Engineer: The target is a peptidyl-prolyl cis-trans isomerase from an unclassified Roseivirga, possibly just one domain: MKKLIFLAVIALVCSCNNSDEEPYDPVAQLQIDLGLIDAHLSDNGQTVQIHPSGIRYSVNNTGNGDFPINGDSVTTQYDIYTLSGRLIDTTNEDLARANGIYSASRSYGPFKYLLGTGTVIEGYEIGTSLLNVGAEGTFYVPSTLAYRNTPAFGLERNEILRIRIDVLEIF

The starting design is an 82-residue minibinder: DEVEVVEEIDEDGNRIFYVIRREEDEDGNIYYTVTVYIATPDDPEPVPMGTYIFDEDLNFIDQIFGYNGDDELKDFLRSLLQ

Co-folded model of the target and the binder:
């Protein structure tokens, strides 16, 4: 009977490679993401520093002053893209308009937050801590340090992010 | 108790956390922040999705960091503050 043979084949495939039945594995996903980031960087001839978290980054301008630490209130500016170049979020109004994500109910401009509270994704907090006041950097953030496998808000699962951050002030 | 946490589970089994803070600015004005977190059934680590700011009269003021919410989300978040 065709159904019996079909079920046997599906069961063999499912037992070997059924992602819907497996728990999320952030260690494995990190390695996948780092491979994709490194391929992207190689394809674009980019050189970067490597943070122990796995974040690849470059400091575009060095600042003058202290680095933020947990417990500091930090004022930053940012642009957040997918690795493929789709703009997800920005503090820059003109950039938001140019990329079709402008919202009239949003105040564009410097973003202040309390570092180390988990109100923003972990990769953003790490990136902020790598910049002193006046610095700007670009951070390639694995999905495990971003939105992970979350399906909400129109995000793709396991999205790798490219985040530009500049640090304006520490309080 | 300056922080309130409201949890719901959607039809896909995602756990959604609304962390509500009653805040005071430098001039003594009261405002509310709601940070939304999601944990999927396969990943118990909550992920911050964005923070929504309401004034003392529960008017939506701003959204900071994260994915843009629609008017239905803003209306729901306002209802949590009432």
């Amino acid at each position: 009977m065709k159904k019996l043979i079909f079920l046997a084949v599906i069961a063999l495939v499912c037992s070997c490679n059924n992602s819907d039945e497996e728990p999320y594995d952030p260690v494995a996903q990190l390695q996948i993401d780092l491979g994709l980031i490194d391929a992207h960087l190689s394809d674009n001839g980019q050189t970067v520093q490597i943070h122990p978290s796995g974040i690849r980054y470059s400091v575009n301008n060095t600042g003058n002053g202290d680095f933020p630490i947990n417990g500091d209130s930090v004022t930053t500016q940012y642009d957040i893209y997918t690795l493929s170049g789709r703009l997800i979020d920005t503090t820059n109004e003109d950039l938001a308009r140019a990329n079709g994500i402008y919202s009239a109910s949003r105040s564009y401009g410097p973003f202040k937050y309390l570092l180390g509270t988990g109100t923003v994704i972990e990769g953003y907090e790490i990136g902020t801590s790598l910049l002193n006041v006046g610095a700007e950097g670009t951070f390639y953030v694995p999905s495990t340090l971003a939105y992970r496998n979350t399906p909400a808000f129109g995000l793709e699962r396991n999205e790798i992010l490219r985040i530009r951050i500049d640090v304006l002030e520490i309080f | 108790d300056e922080v309130e946490v409201v949890e719901e589970i959607d039809e896909d089994g995602n756990r959604i956390f609304y962390v509500i803070r009653r805040e005071e600015d430098e001039d003594g004005n009261i405002y509310y922040t709601v940070t939304v977190y999601i944990a999927t059934p396969d990943d118990p680590e909550p992920v911050p999705m964005g923070t929504y700011i309401f004034d003392e009269d529960l008017n939506f003021i701003d959204q900071i960091f994260g994915y843009n919410g629609d008017d239905e989300l803003k209306d729901f978040l306002r209802s949590l503050l009432q």

Where do they meet?

Analyst: Binder residues 37 to 49 lie against target Y24, G118 to I121 and Y147 to T150. The binder's fifth strand and following loop meet target S107, F111 and the hydrophobic patch around Y78. All structures and binding outcomes here are computational predictions, with none measured.

Engineer: Binder D62, in strand five, rests against target S107 and hydrogen-bonds to its backbone. What does D62->Q do?

Analyst: The design is predicted to bind more tightly and becomes the best design so far. The pose shifts, and Q62 hydrogen-bonds to target P110's backbone and lies against F111. A longer, neutral side chain probably suits that aromatic neighbor.

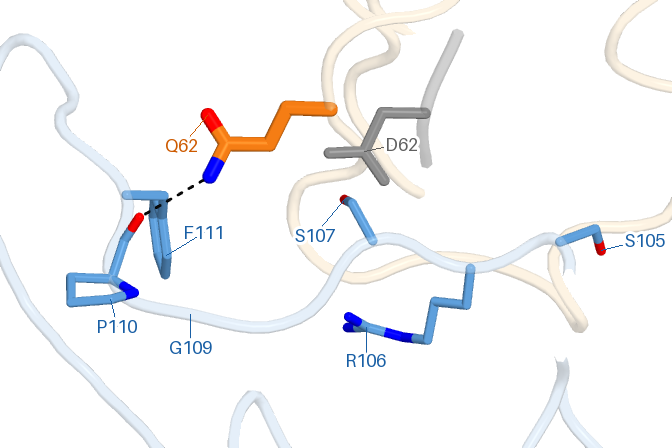
D62->Q near target S107, P110 and F111, with the old side chain gray, the new one orange and target residues blue. The close-ups each come from a single predicted structure, whose polar contacts are dashed; the description keeps to bonds found in a majority of the models.

Engineer: Keeping Q62, what about I64->A? The isoleucine contacts target F111.

Analyst: Predicted binding is about the same, so I64 stays. Alanine still meets F111 in a shifted pose, suggesting that bulk isn't essential here.

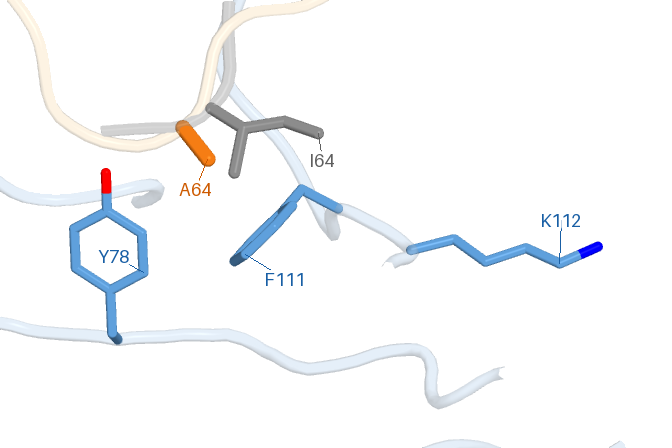
I64->A beside target Y78, F111 and K112.

Engineer: Binder G66, in the loop, grazes target D89. And G66->L?

Analyst: It is expected to bind about as well, and G66 remains. Leucine reaches target D89, Y147 and L155, but binder Q63 loses its backbone hydrogen bond to target S107, perhaps offsetting the gain.

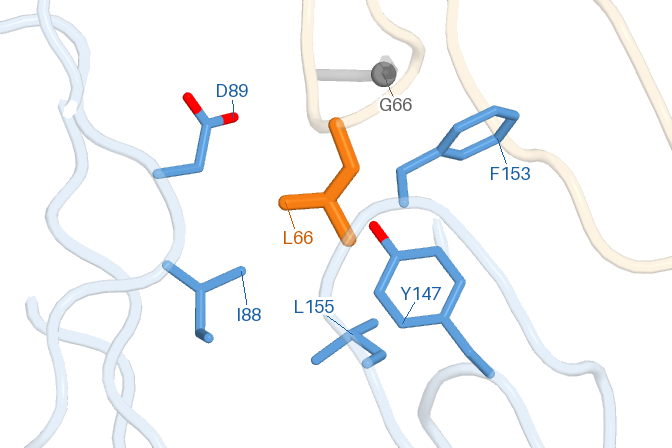
G66->L among target D89, Y147 and L155.

Engineer: What of I61->H + F65->K? I61 brushes target S107. F65 nestles against target Y78, I80, V120 and Y124, with a backbone hydrogen bond to Y78.

Analyst: That design is predicted to bind far worse. H61 makes a backbone hydrogen bond to S107, while K65 meets Y78, F111 and V120 but misses I80 and Y124. Charge in a hydrophobic patch is a plausible cause, though neither mutation is isolated.

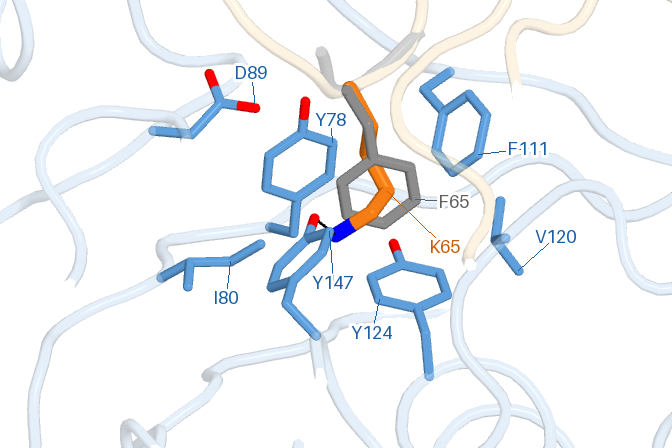
F65->K amid target Y78, I80, F111, V120 and Y124.

Engineer: Binder P48, in strand four, sits against target T119, V120 and I121. Helix residue K74 hydrogen-bonds to target S105's backbone. How does P48->G + K74->R fare?

Analyst: It is expected to be a much weaker binder. The pose moves, G48 only skims target I121 and Y147, and R74 hardly reaches S103. Losing either proline's rigid, nonpolar ring or lysine's hydrogen bond could be responsible.

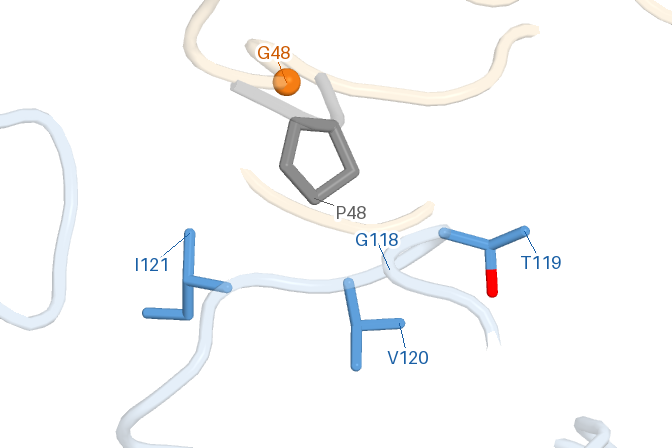
P48->G facing target T119, V120 and I121.

Engineer: And Q63->K + F65->I? Q63's backbone bonds to target S107, and F65 occupies the Y78 patch.

Analyst: Binding is predicted to be far weaker. In a shifted pose, K63 loses that bond, and I65 stays in the patch but misses target I80. Lysine may be unwelcome near target R106, or isoleucine may fit poorly.

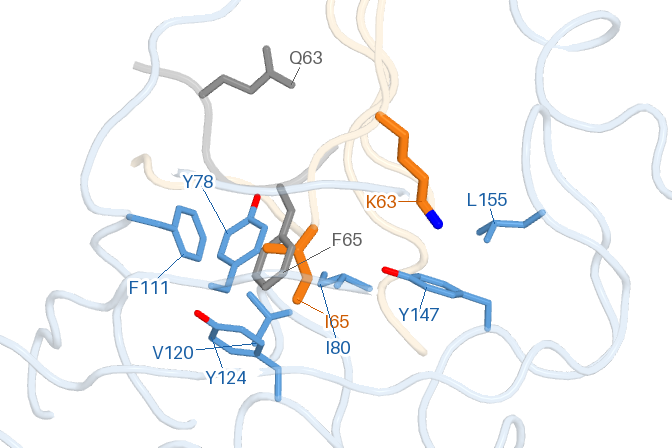
F65->I + Q63->K, with target Y78, I80, F111, V120 and Y124.

Engineer: What about F65->T alone, at that same hydrophobic patch?

Analyst: The design is predicted to bind worse. Threonine contacts only target F111, and binder Q62, Q63 and K74 lose hydrogen bonds. Together with the lysine and isoleucine designs, this suggests the patch prefers a large aromatic ring.

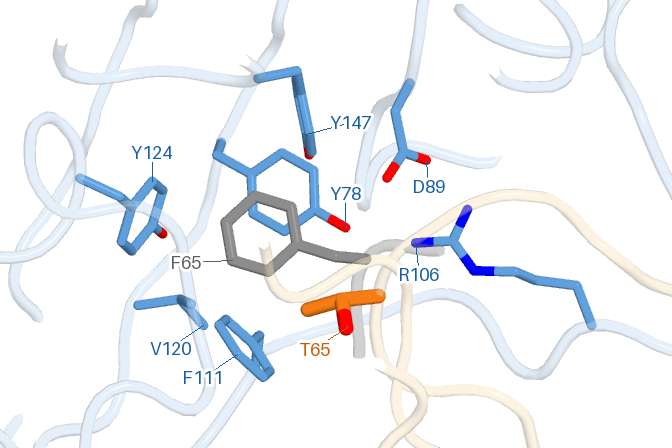
F65->T near target Y78, F111, V120 and Y124.

Engineer: Consider I61->Y + Q63->L. I61 has its glancing contact with target S107, and Q63 its backbone bond there.

Analyst: This is expected to be a weaker binder. Y61 finds no lasting partner, L63 just brushes target R106, and binder Q62 loses its bond to P110. Greasier residues may suit this polar loop poorly, though their separate effects are unknown.

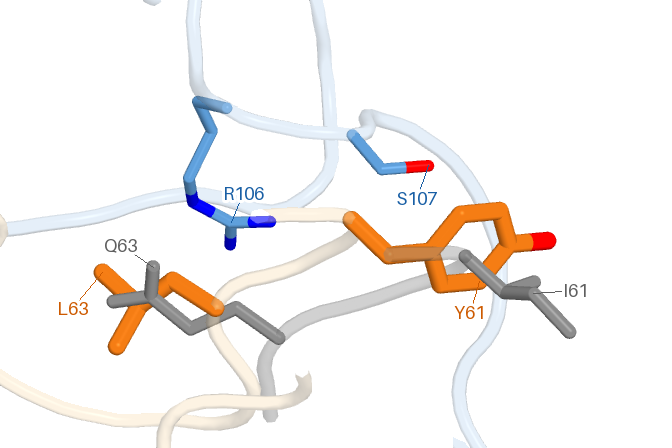
Q63->L + I61->Y beside target R106 and S107.

Engineer: Binder T35, in strand three, leans on target T119, and G66 lightly touches D89. What happens with T35->Q + G66->P?

Analyst: It is predicted to bind more weakly. Q35 retains T119, and P66 meets target D89, Y147 and F153. However, the pose shifts and binder Q62, Q63 and F65 lose hydrogen bonds. Proline may constrain the loop, but Q35 could contribute too.

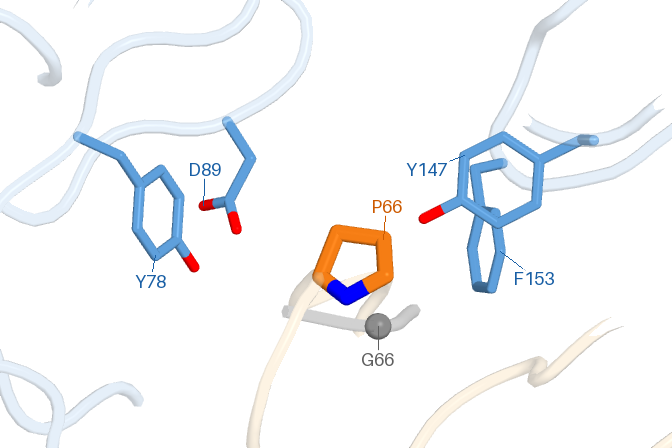
G66->P among target D89, Y147 and F153.

Engineer: Binder Y37, also in strand three, hydrogen-bonds to target G118's backbone. And Y37->F?

Analyst: The prediction is that it binds worse. Without the hydroxyl that bond disappears, the pose shifts, and binder T40, P48 and M49 lose packing contacts. The hydroxyl probably helps position this side of the interface.

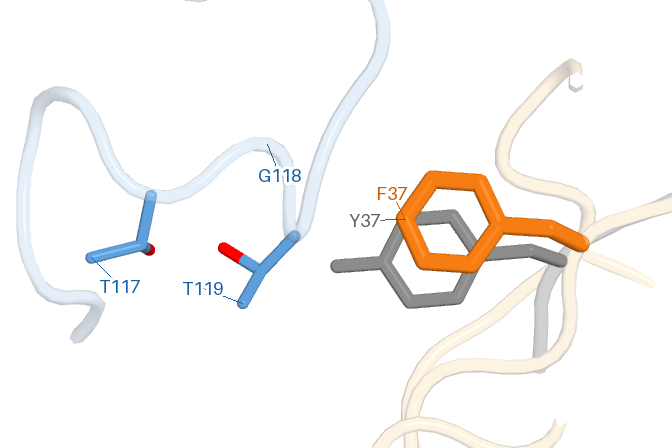
Y37->F beside target T117, G118 and T119.

Engineer: What does Q63->D do to the position whose backbone bonds to target S107?

Analyst: It is expected to be a stronger binder and is now the best design so far. D63 keeps that bond, forms a salt bridge with target R106, and hydrogen-bonds to S107's side chain and backbone. A short acid seems well matched to this positive, polar loop.

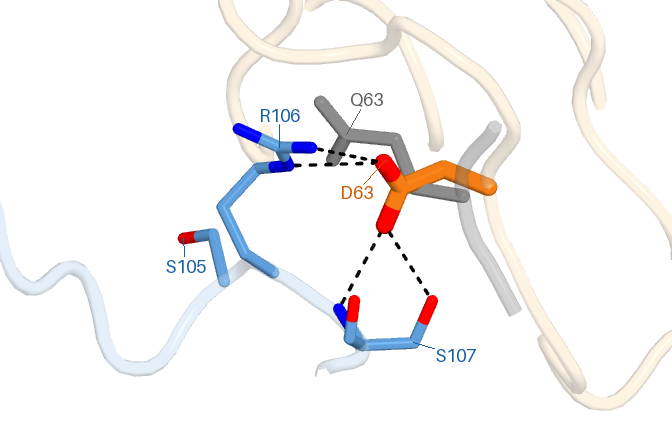
Q63->D beside target S105, R106 and S107.

Engineer: With Q62 and D63 in place, I64 still contacts target F111. How about I64->F?

Analyst: The design is predicted to bind more weakly, although F64 also reaches target Y78, V120 and Y124. Binder Q62 loses its packing against S107. The ring may crowd the patch that F65 uses, but the contacts don't settle it.

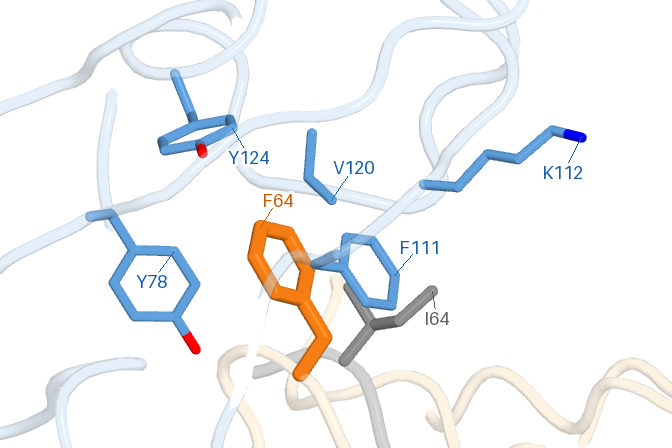
I64->F among target Y78, F111, V120 and Y124.

Engineer: In the binder loop, Y67 rests on target D89 and G69 has no stable contact. What about Y67->L + G69->A?

Analyst: This is predicted to bind better, making it the best design so far. L67 keeps D89 and adds target L155, while A69 grazes S105 and R106. Leucine may supply nonpolar packing and alanine may steady the loop, but neither can be credited alone.

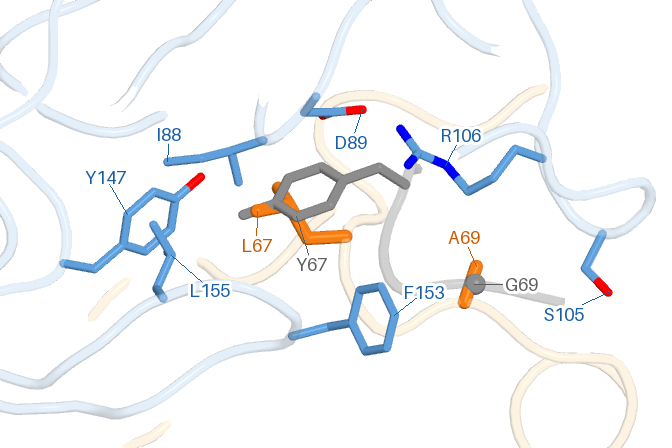
Y67->L + G69->A near target D89, S105, R106 and L155.

Engineer: Carrying that pair forward, what of Q62->V? Q62 contacts target S107 and F111 and bonds to P110's backbone.

Analyst: It is expected to be a weaker binder. Valine retains only S107, and binder D63 loses its bonds to that residue's backbone. As with the original aspartate, the side chain is probably too short to reach P110 and F111.

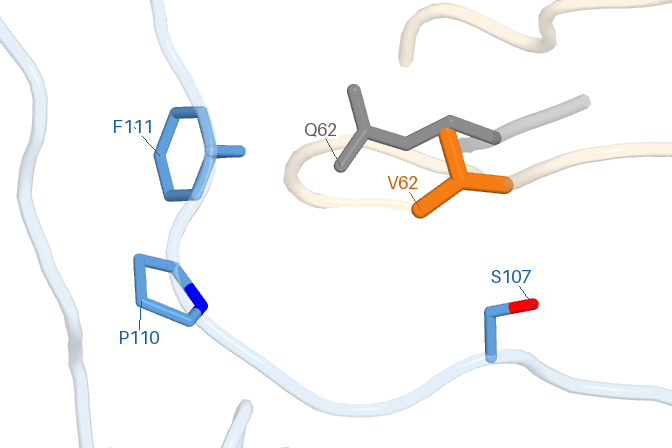
Q62->V beside target S107, P110 and F111.

Engineer: And D63->Y? The aspartate has the salt bridge to target R106 and hydrogen bonds to S107.

Analyst: That design is predicted to bind much more weakly. Tyrosine lies against R106 but keeps none of those polar links. The pose shifts, and binder G66 and N68 lose hydrogen bonds too, suggesting D63 helps anchor the loop.

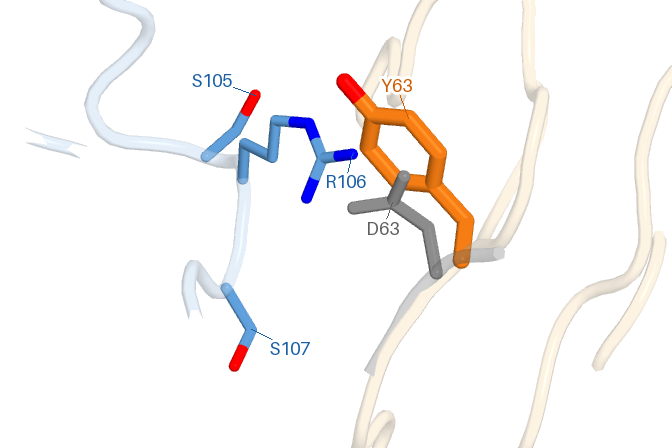
D63->Y near target S105, R106 and S107.

Engineer: What about I64->S + N68->L? I64 meets target F111, and N68 hydrogen-bonds to target F153's backbone.

Analyst: It is predicted to bind far worse. S64 still touches F111, but L68 has no consistent partner, and binder G66 and L67 lose contacts. Alanine's earlier tolerance argues against small size at 64 as the cause. Serine's polarity or the lost asparagine bond could be responsible.

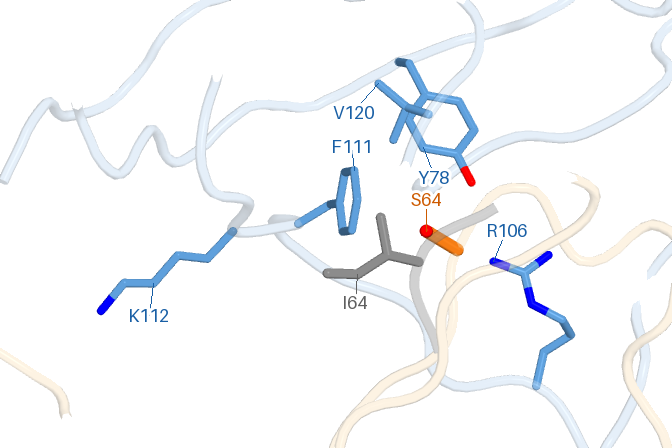
I64->S beside target Y78, F111 and V120.

Engineer: Which design comes out best overall?

Analyst: The one carrying D62->Q + Q63->D + Y67->L + G69->A, predicted to bind far more tightly than the start: DEVEVVEEIDEDGNRIFYVIRREEDEDGNIYYTVTVYIATPDDPEPVPMGTYIFDEDLNFIQDIFGLNADDELKDFLRSLLQ

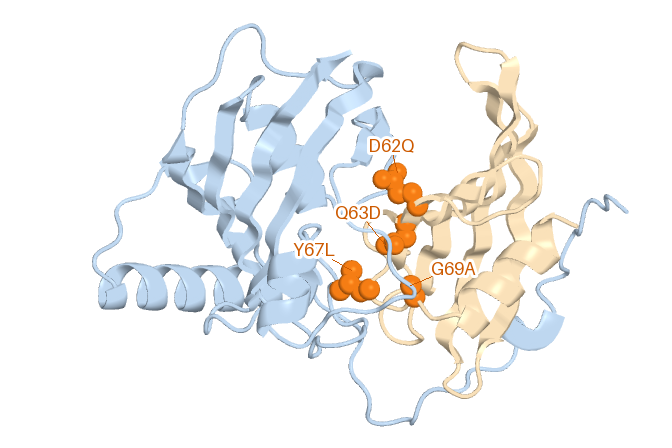
The final complex, with the target pale blue, the binder pale orange and side chains that differ from the start as orange spheres.

Engineer: So what does this target want from a binder?

Analyst: The predictions favor a long, neutral polar residue at binder 62 to reach target P110 and F111, and a short acid at 63 for R106 and S107. They favor phenylalanine at 65 for the Y78 patch, a small or medium aliphatic residue at 64, and tyrosine's hydroxyl at 37 for G118. L67 and A69 are favored as a pair. P48, N68 and K74 look worth keeping, though each is changed only alongside another mutation.

The predictions argue against shortening 62, placing bulky nonpolar or positive residues at 63, adding a ring at 64, or removing the ring at 65. Extra packing at 64 or 66 brings no predicted gain when neighboring contacts are lost.